# Fitting a nanobody to a DUF4258 protein

How do you grip a surface that is greasy and polar at once? This site on a DUF4258 domain-containing protein from Planctomycetota mixes hydrophobic side chains with charges and exposed backbone. A binder must cover the greasy parts while making up for the water it strips from the rest.

Every structure and binding effect here comes from computation, not experiment.

The target: MQLFQKLKTLVFEERYVIGQHASERLEERGMMEWQAVVGLANGVLLKERLDAQPNPIIEVSQILEDGTRVKAVWSYLGNSGFAKLVTVHYFDEE

The starting nanobody: QVQLQESGGGLVQAGGSLRLSCAASGNITRNNLMGWYRQAPGKEREFVASITRSGGTNYADSVKGRFTISRDNAKNTVYLQMNSLKPEDTAVYYCAVQLFDSSSPLYDDYYWGQGTQVTVSS

Co-folded model of the target and the binder:
Amino acid sequence: MQLFQKLKTLVFEERYVIGQHASERLEERGMMEWQAVVGLANGVLLKERLDAQPNPIIEVSQILEDGTRVKAVWSYLGNSGFAKLVTVHYFDEE
Amino acid sequence: QVQLQESGGGLVQAGGSLRLSCAASGNITRNNLMGWYRQAPGKEREFVASITRSGGTNYADSVKGRFTISRDNAKNTVYLQMNSLKPEDTAVYYCAVQLFDSSSPLYDDYYWGQGTQVTVSS
Repeated sequence: MQLFQKLKTLVFEERYVIGQHASERLEERGMMEWQAVVGLANGVLLKERLDAQPNPIIEVSQILEDGTRVKAVWSYLGNSGFAKLVTVHYFDEE
Repeated sequence: QVQLQESGGGLVQAGGSLRLSCAASGNITRNNLMGWYRQAPGKEREFVASITRSGGTNYADSVKGRFTISRDNAKNTVYLQMNSLKPEDTAVYYCAVQLFDSSSPLYDDYYWGQGTQVTVSS
């Protein structure tokens, strides 16, 4: 099963956690956690790293309500069965 | 450091119920995952159930519908209500707490309790 689809399903089912680093990155720009979470559904997959350690990850381009582009890093916590938002990066590109 | 104290294990007949508890103390960050794992003799430790601070849950297929995980955030305590117990549920049950972003955003710390024995007789 494709990792991107798995993580979208988990997030839709509210089986996700927000990492501490990701929470801090969102807070720095005044973004709410729910904005990053709901943005995954319509996100664009940039990269899948199935052999990443300690857990497989995806990188997803997401657009927030105000048009801000972010690259979100999500991981699959295989031992517990949850998606984790690892971090977000803000694109300052035009 | 995080310390975990488990209780509630014991001997029960098939079809019976037990309730496990685990209190976590120490430096516990707000975003964490609490859960239960078990290890039967001769087998690897396996996942049973986990729960987020907000109440999102996951269960192993073998326990869905019979076991219920819950938590009390004020007490940093996680519970496992085990109903309709089967001999196959016999194992040492371990409480676990996962704290996110230990050495980097990709890595998490795991803390384990000492385990509590659950024995289900036929």

Numbering is sequential along each chain, not an antibody scheme. At each step, a script mutates the working design, the best so far, and the variant is compared with it.

## CDR3 and the target's Lys84

Step 1 is P105D. The binder's Pro105 packs against target His21 and hydrogen-bonds through its backbone to Lys84. Is binding preserved, improved or reduced?

Prediction: reduced. Asp105 gains a salt bridge to target Lys84 and hydrogen bonds to Asn55 and Ser75, but binder Tyr37 and Ser50 lose their bonds to the target's backbone. Proline may hold the loop in a shape that suits the wider interface.

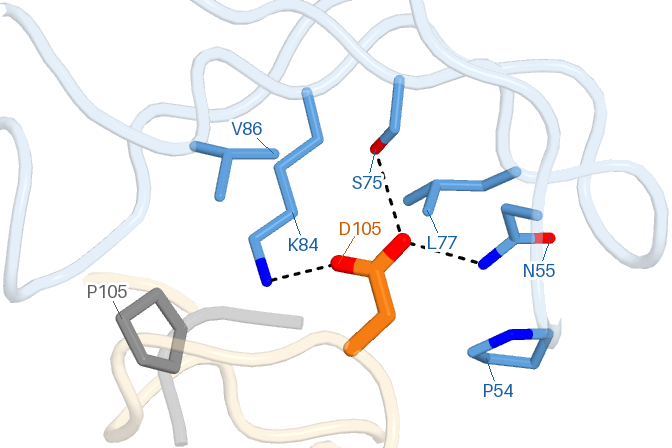
P105D near target Asn55, Ser75 and Lys84, with the old binder laid onto the new pose; close-ups show old side chains gray, new ones orange and target residues blue. Throughout, dashed lines are the polar contacts of just the one model drawn; some don't hold up in repeat predictions, and the text doesn't count them.

Step 2 is Q98D/D101S/L106G. Binder Gln98 grazes target Leu77 and Ser80, and Leu106 rests on Val86. Asp101 packs against target Gly19 and Gln20, bonds to the backbone of Gln20 and His21, and pairs with Lys84. How does the variant fare?

Prediction: worse. Asp98 and Ser101 find no lasting partners, while Gly106 trades hydrophobic packing for a backbone bond to target Asn55. Binder Pro105 loses its contacts too, though no single mutation can be blamed.

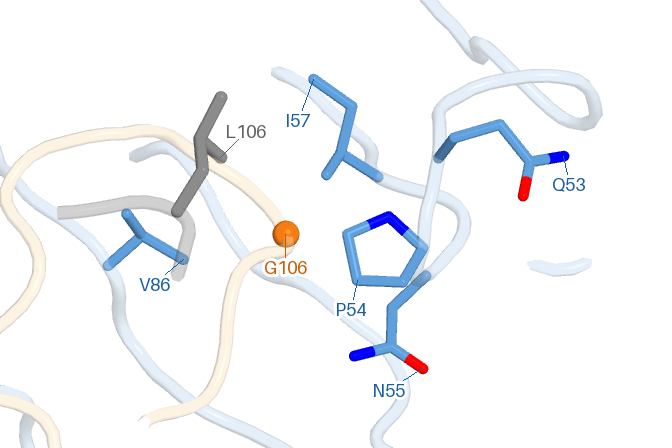
L106G near target Asn55 and Val86.

Step 3 is D101S alone, removing that same aspartate with its backbone bonds and salt bridge. Gain, loss or wash?

Prediction: gain, and Ser101 is carried forward. It only brushes target Gln20, but binder Phe100 now reaches Leu77. Perhaps burying the carboxylate costs more than its bonds repay. Step 2's loss therefore probably involves its other mutations.

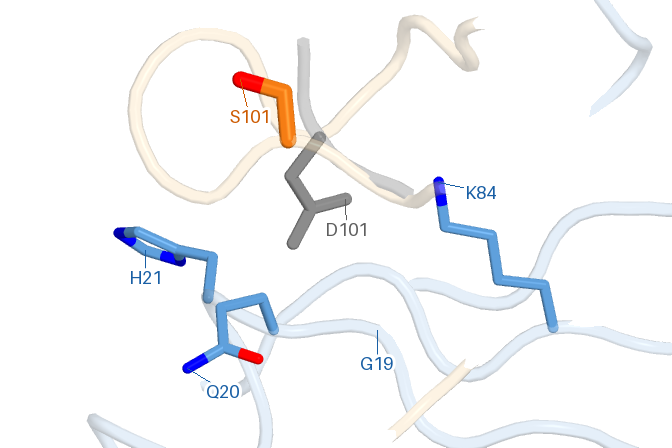
D101S beside target Gln20, His21 and Lys84.

Step 4 is Q98D/S102P/L106R. Binder Gln98 skims target Leu77 and Ser80, Ser102 lies against Gln20 and His21, and Leu106 covers Val86. Is binding enhanced?

Prediction: no, greatly diminished. The model cannot place this variant reliably, so contacts offer no explanation. Proline might distort the loop, or arginine might sit badly against valine.

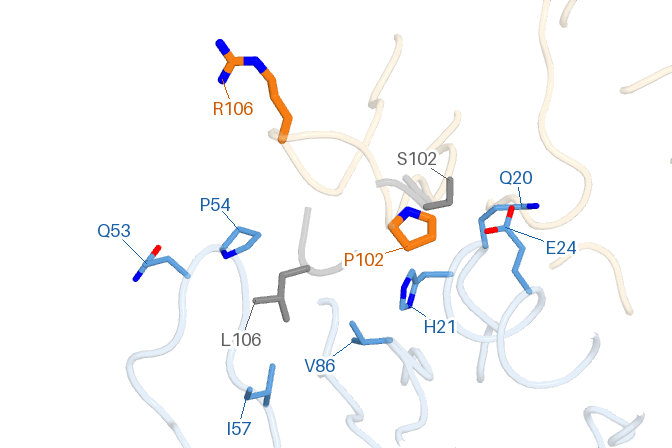
L106R and S102P near target Val86, Gln20 and His21, with the variant laid onto the earlier design's pose.

## The target's helix and Pro54

Step 5 is N31F/Y107M/Y110E. Binder Asn31 touches target Ile18 and bonds to its backbone, Tyr107 packs against Pro54, and Tyr110 hardly reaches Asn79. Does affinity go up or down?

Prediction: up, and all three mutations stay. Phe31 lies across target Gly19, Gln20 and Ser23, while binder Arg30 gains a hydrogen bond to Ser23 and a salt bridge to Glu33. Met107 and Glu110 make much the same contacts as their predecessors. A ring covering the helix's start is a plausible benefit, but the credit is shared.

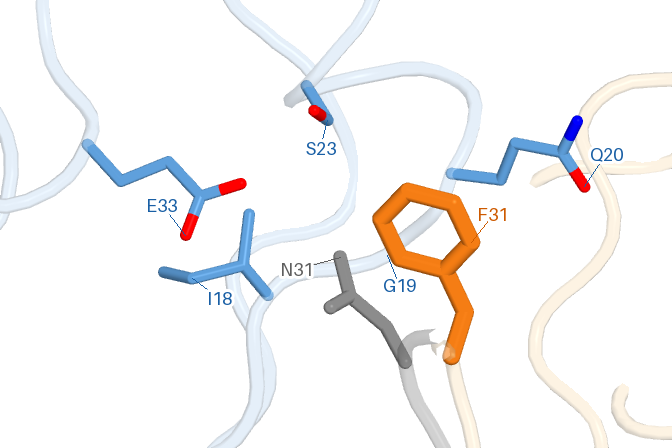
N31F beside target Ile18, Gly19, Gln20 and Ser23.

Step 6 is M107F, replacing the methionine on target Pro54. Is binding preserved, improved or reduced?

Prediction: preserved, and Met107 stays. Phenylalanine packs against the same proline, which seems to accept either a flexible or an aromatic hydrophobic partner.

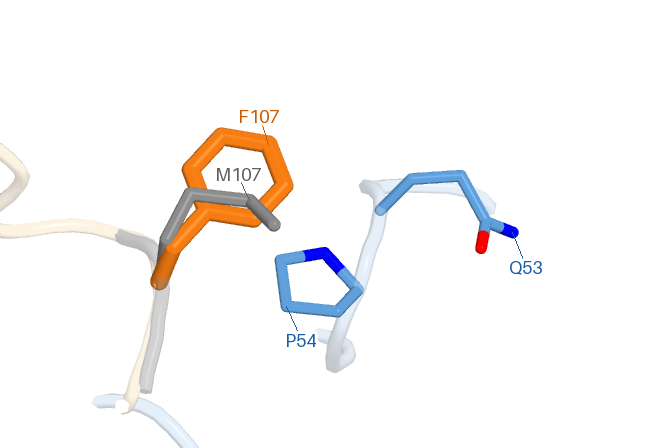
M107F beside target Gln53 and Pro54.

## The patch around the target's Val17 and Leu77

Step 7 is F100I. Binder Phe100 packs against target Val17, Leu77 and Lys84, and makes a backbone-to-backbone bond with Gln20. How does isoleucine fare?

Prediction: much worse. Ile100 keeps the backbone bond and touches target Gly19 and Lys84, but misses Val17 and Leu77. Being hydrophobic is apparently not enough without the ring's reach and shape.

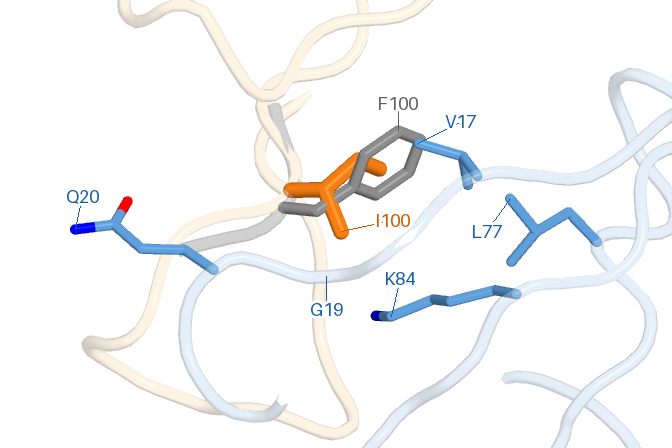
F100I among target Val17, Gly19, Leu77 and Lys84.

Step 8 is F100Y, adding a hydroxyl to the ring that touches target Val17, Leu77 and Lys84. Gain, loss or wash?

Prediction: a large loss. The binder shifts, Tyr100 ends up against target Gly19 and Gln20, and binder Arg30 loses its polar contacts. The hydrophobic patch may have neither room nor a partner for the hydroxyl.

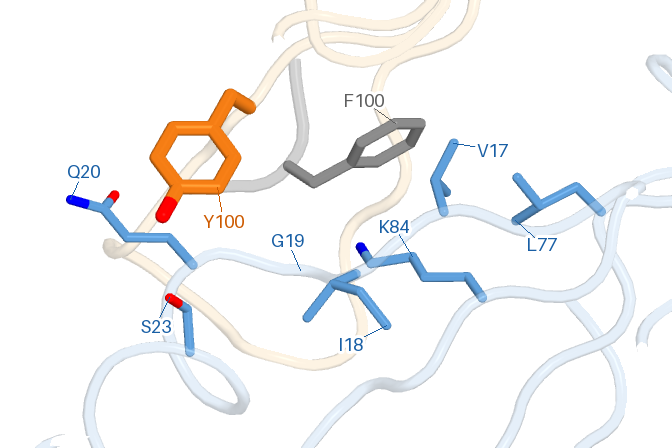
F100Y with target Val17, Gly19, Gln20 and Leu77.

Step 9 is F100G, removing that ring entirely. Is binding enhanced?

Prediction: no, sharply diminished, with no trustworthy binding arrangement. Glycine presumably leaves the patch uncovered and loosens the loop.

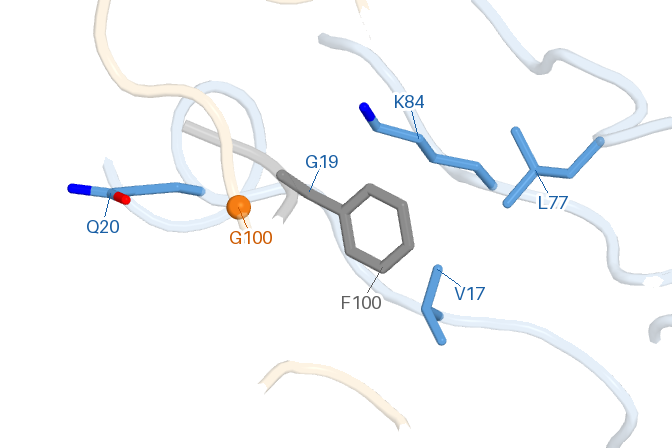
F100G near target Val17, Leu77 and Lys84.

## Where CDR1 and CDR3 meet the target

Step 10 is F31N/Q98E/M107G. Binder Phe31 covers target Gly19, Gln20 and Ser23, Gln98 now hydrogen-bonds to Ser80, and Met107 sits on Pro54. Does affinity go up or down?

Prediction: far down. Asn31 regains its bond to target Ile18's backbone and Glu98 keeps the Ser80 bond, but Gly107 scarcely reaches Pro54. Binder Arg30 and Tyr37 also lose polar contacts. Removing two hydrophobic side chains is a likely cost, although the added charge could contribute.

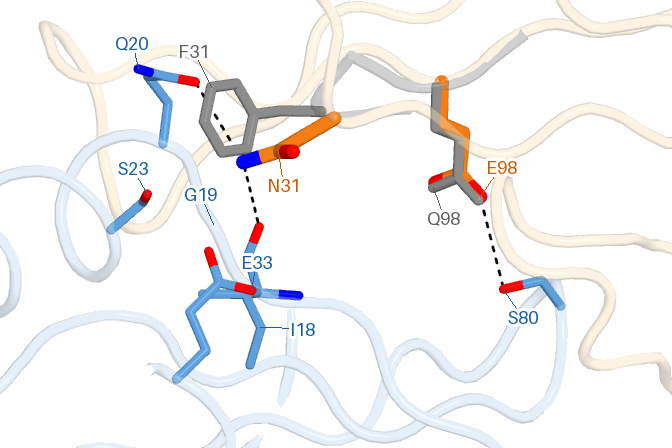
F31N and Q98E near target Ile18, Gln20, Ser23 and Ser80.

Step 11 is P105M, replacing the proline that meets target His21 and Lys84. Is binding preserved, improved or reduced?

Prediction: greatly reduced. The binder moves, Met105 just grazes target Lys84, and binder Leu106 leaves Val86. With both charged and hydrophobic replacements falling short, proline's backbone constraint looks important.

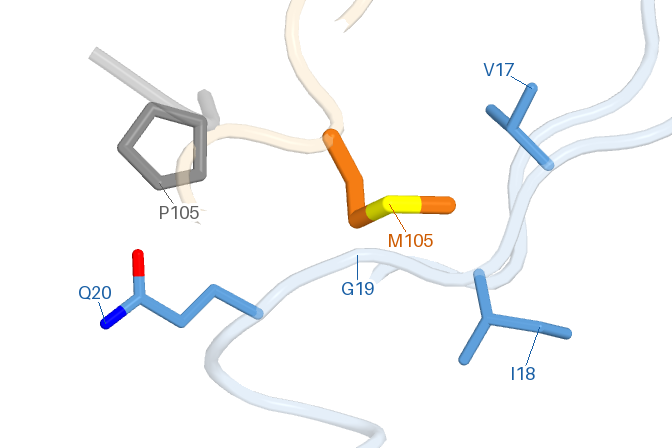
P105M with target Val17, Ile18, Gly19 and Gln20, the old binder laid onto the new pose.

Step 12 is F31Q, swapping the ring on target Gly19, Gln20 and Ser23 for an amide. How does it fare?

Prediction: much worse. Gln31 touches all three, plus Ile18, and adds a backbone bond to Gln20. Yet binder Phe100 loses its own bond to Gln20, and Arg30 loses its salt bridge. A flat, nonpolar face probably seats here better than a flexible polar chain.

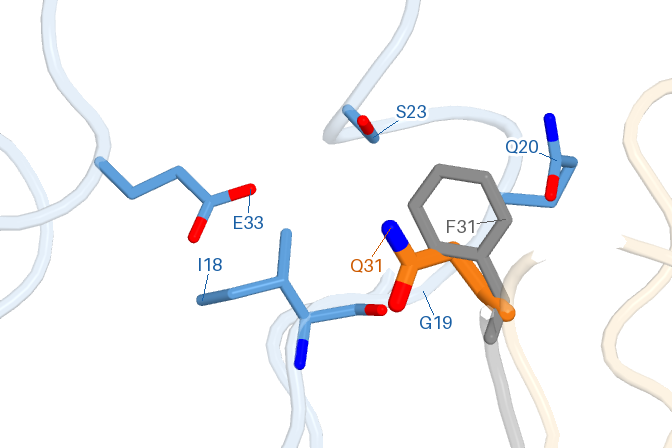
F31Q beside target Ile18, Gly19, Gln20 and Ser23.

## Around the target's Val17 and Phe82

Step 13 is T52S, trimming a methyl from a CDR2 residue that packs against target Val17 and Phe82. Gain, loss or wash?

Prediction: gain, and Ser52 joins the working design. It keeps Phe82 and gives up Val17. The contacts do not explain the improvement, though the smaller residue might ease crowding.

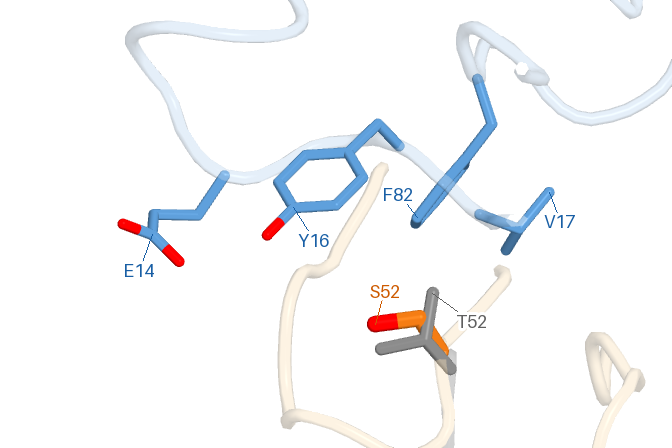
T52S beside target Val17 and Phe82.

Step 14 is F100E, putting a charge in place of the ring on target Val17, Leu77 and Lys84. Is binding enhanced?

Prediction: no, diminished. Glu100 pairs with target Lys84 and bonds to the backbone of Gln20 and His21, much as Asp101 does in the starting design. These bonds may partly offset leaving Val17 and Leu77, but binder Phe31 also slips off Gln20 and Ser23.

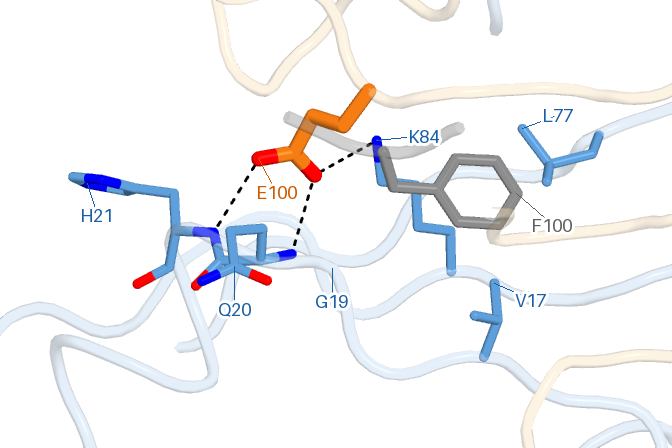
F100E among target Val17, Gln20, His21, Leu77 and Lys84.

Step 15 is L33D/I51F/S101N. Binder Leu33 packs against target Val17 and Phe82, while Ile51 brushes Phe82 and Ser101 brushes Gln20 and His21. Does affinity go up or down?

Prediction: steeply down, with no dependable model of the complex. A carboxylate against two hydrophobic residues is a natural suspect, but the mutations are not tested separately.

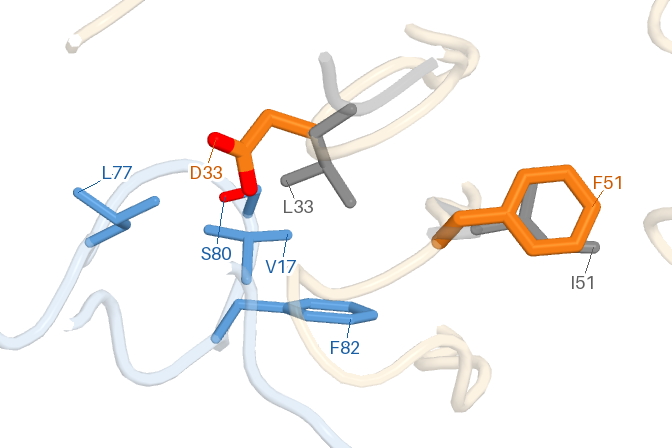
L33D and I51F near target Val17 and Phe82, with the variant laid onto the earlier design's pose.

## The target's Ser23 and Glu33

Step 16 is R30K. Binder Arg30 hydrogen-bonds to target Ser23 and forms a salt bridge with Glu33. Is binding preserved, improved or reduced?

Prediction: preserved, and Arg30 stays. Lys30 makes no persistent contact, suggesting that arginine's bonds add little, perhaps because water competes for them.

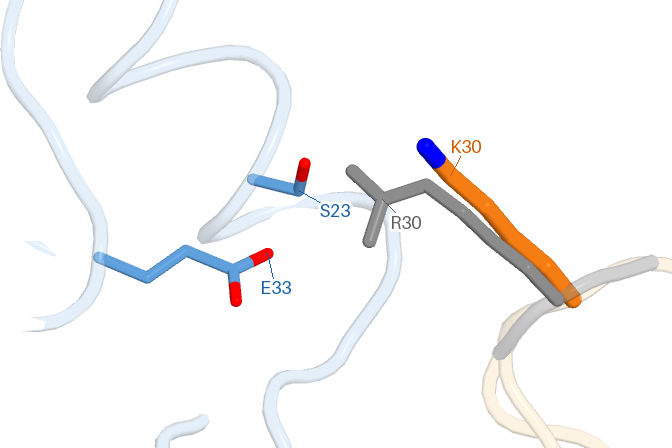
R30K near target Ser23 and Glu33.

## What this target wants

The best design comes from step 13 and is predicted to bind far better than the start. It carries N31F/T52S/D101S/Y107M/Y110E, and its modelled interface is confident.

Its sequence: QVQLQESGGGLVQAGGSLRLSCAASGNITRFNLMGWYRQAPGKEREFVASISRSGGTNYADSVKGRFTISRDNAKNTVYLQMNSLKPEDTAVYYCAVQLFSSSSPLMDDEYWGQGTQVTVSS

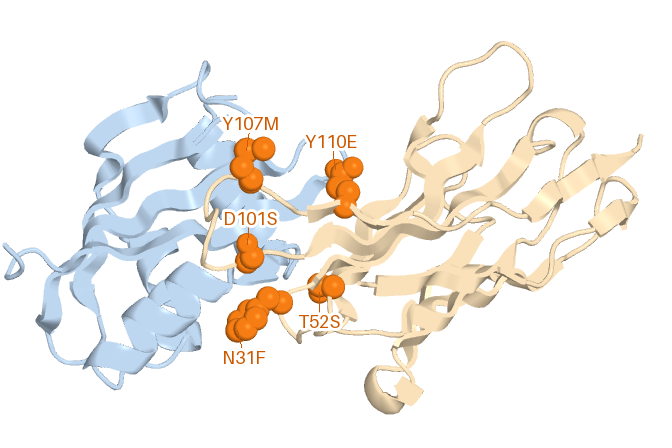
The final complex, with the target pale blue, the binder pale orange and side chains that differ from the start as orange spheres.

The predictions favor two phenylalanines on the binder: Phe100 on target Val17, Leu77 and Lys84, and Phe31 across Gly19, Gln20 and Ser23. They also favor proline at binder position 105, small serines at 52 and 101, and methionine or phenylalanine at 107, against target Pro54.

Binder Leu33 and Leu106 cover target Val17, Phe82 and Val86, and look worth keeping hydrophobic, though they are only mutated in combinations. Binder Tyr37, Ser50 and Asn58 bond to the backbone of target Asn79 and Ser80, and Asp108 pairs with Lys84, but none is tested by mutation.

Above all, the predictions argue against trading either ring or the proline for extra polar contacts. Aspartate at binder position 101 or 105, or glutamate at 100, makes a salt bridge to target Lys84, yet each is predicted to bind less well than the neutral residue favored there.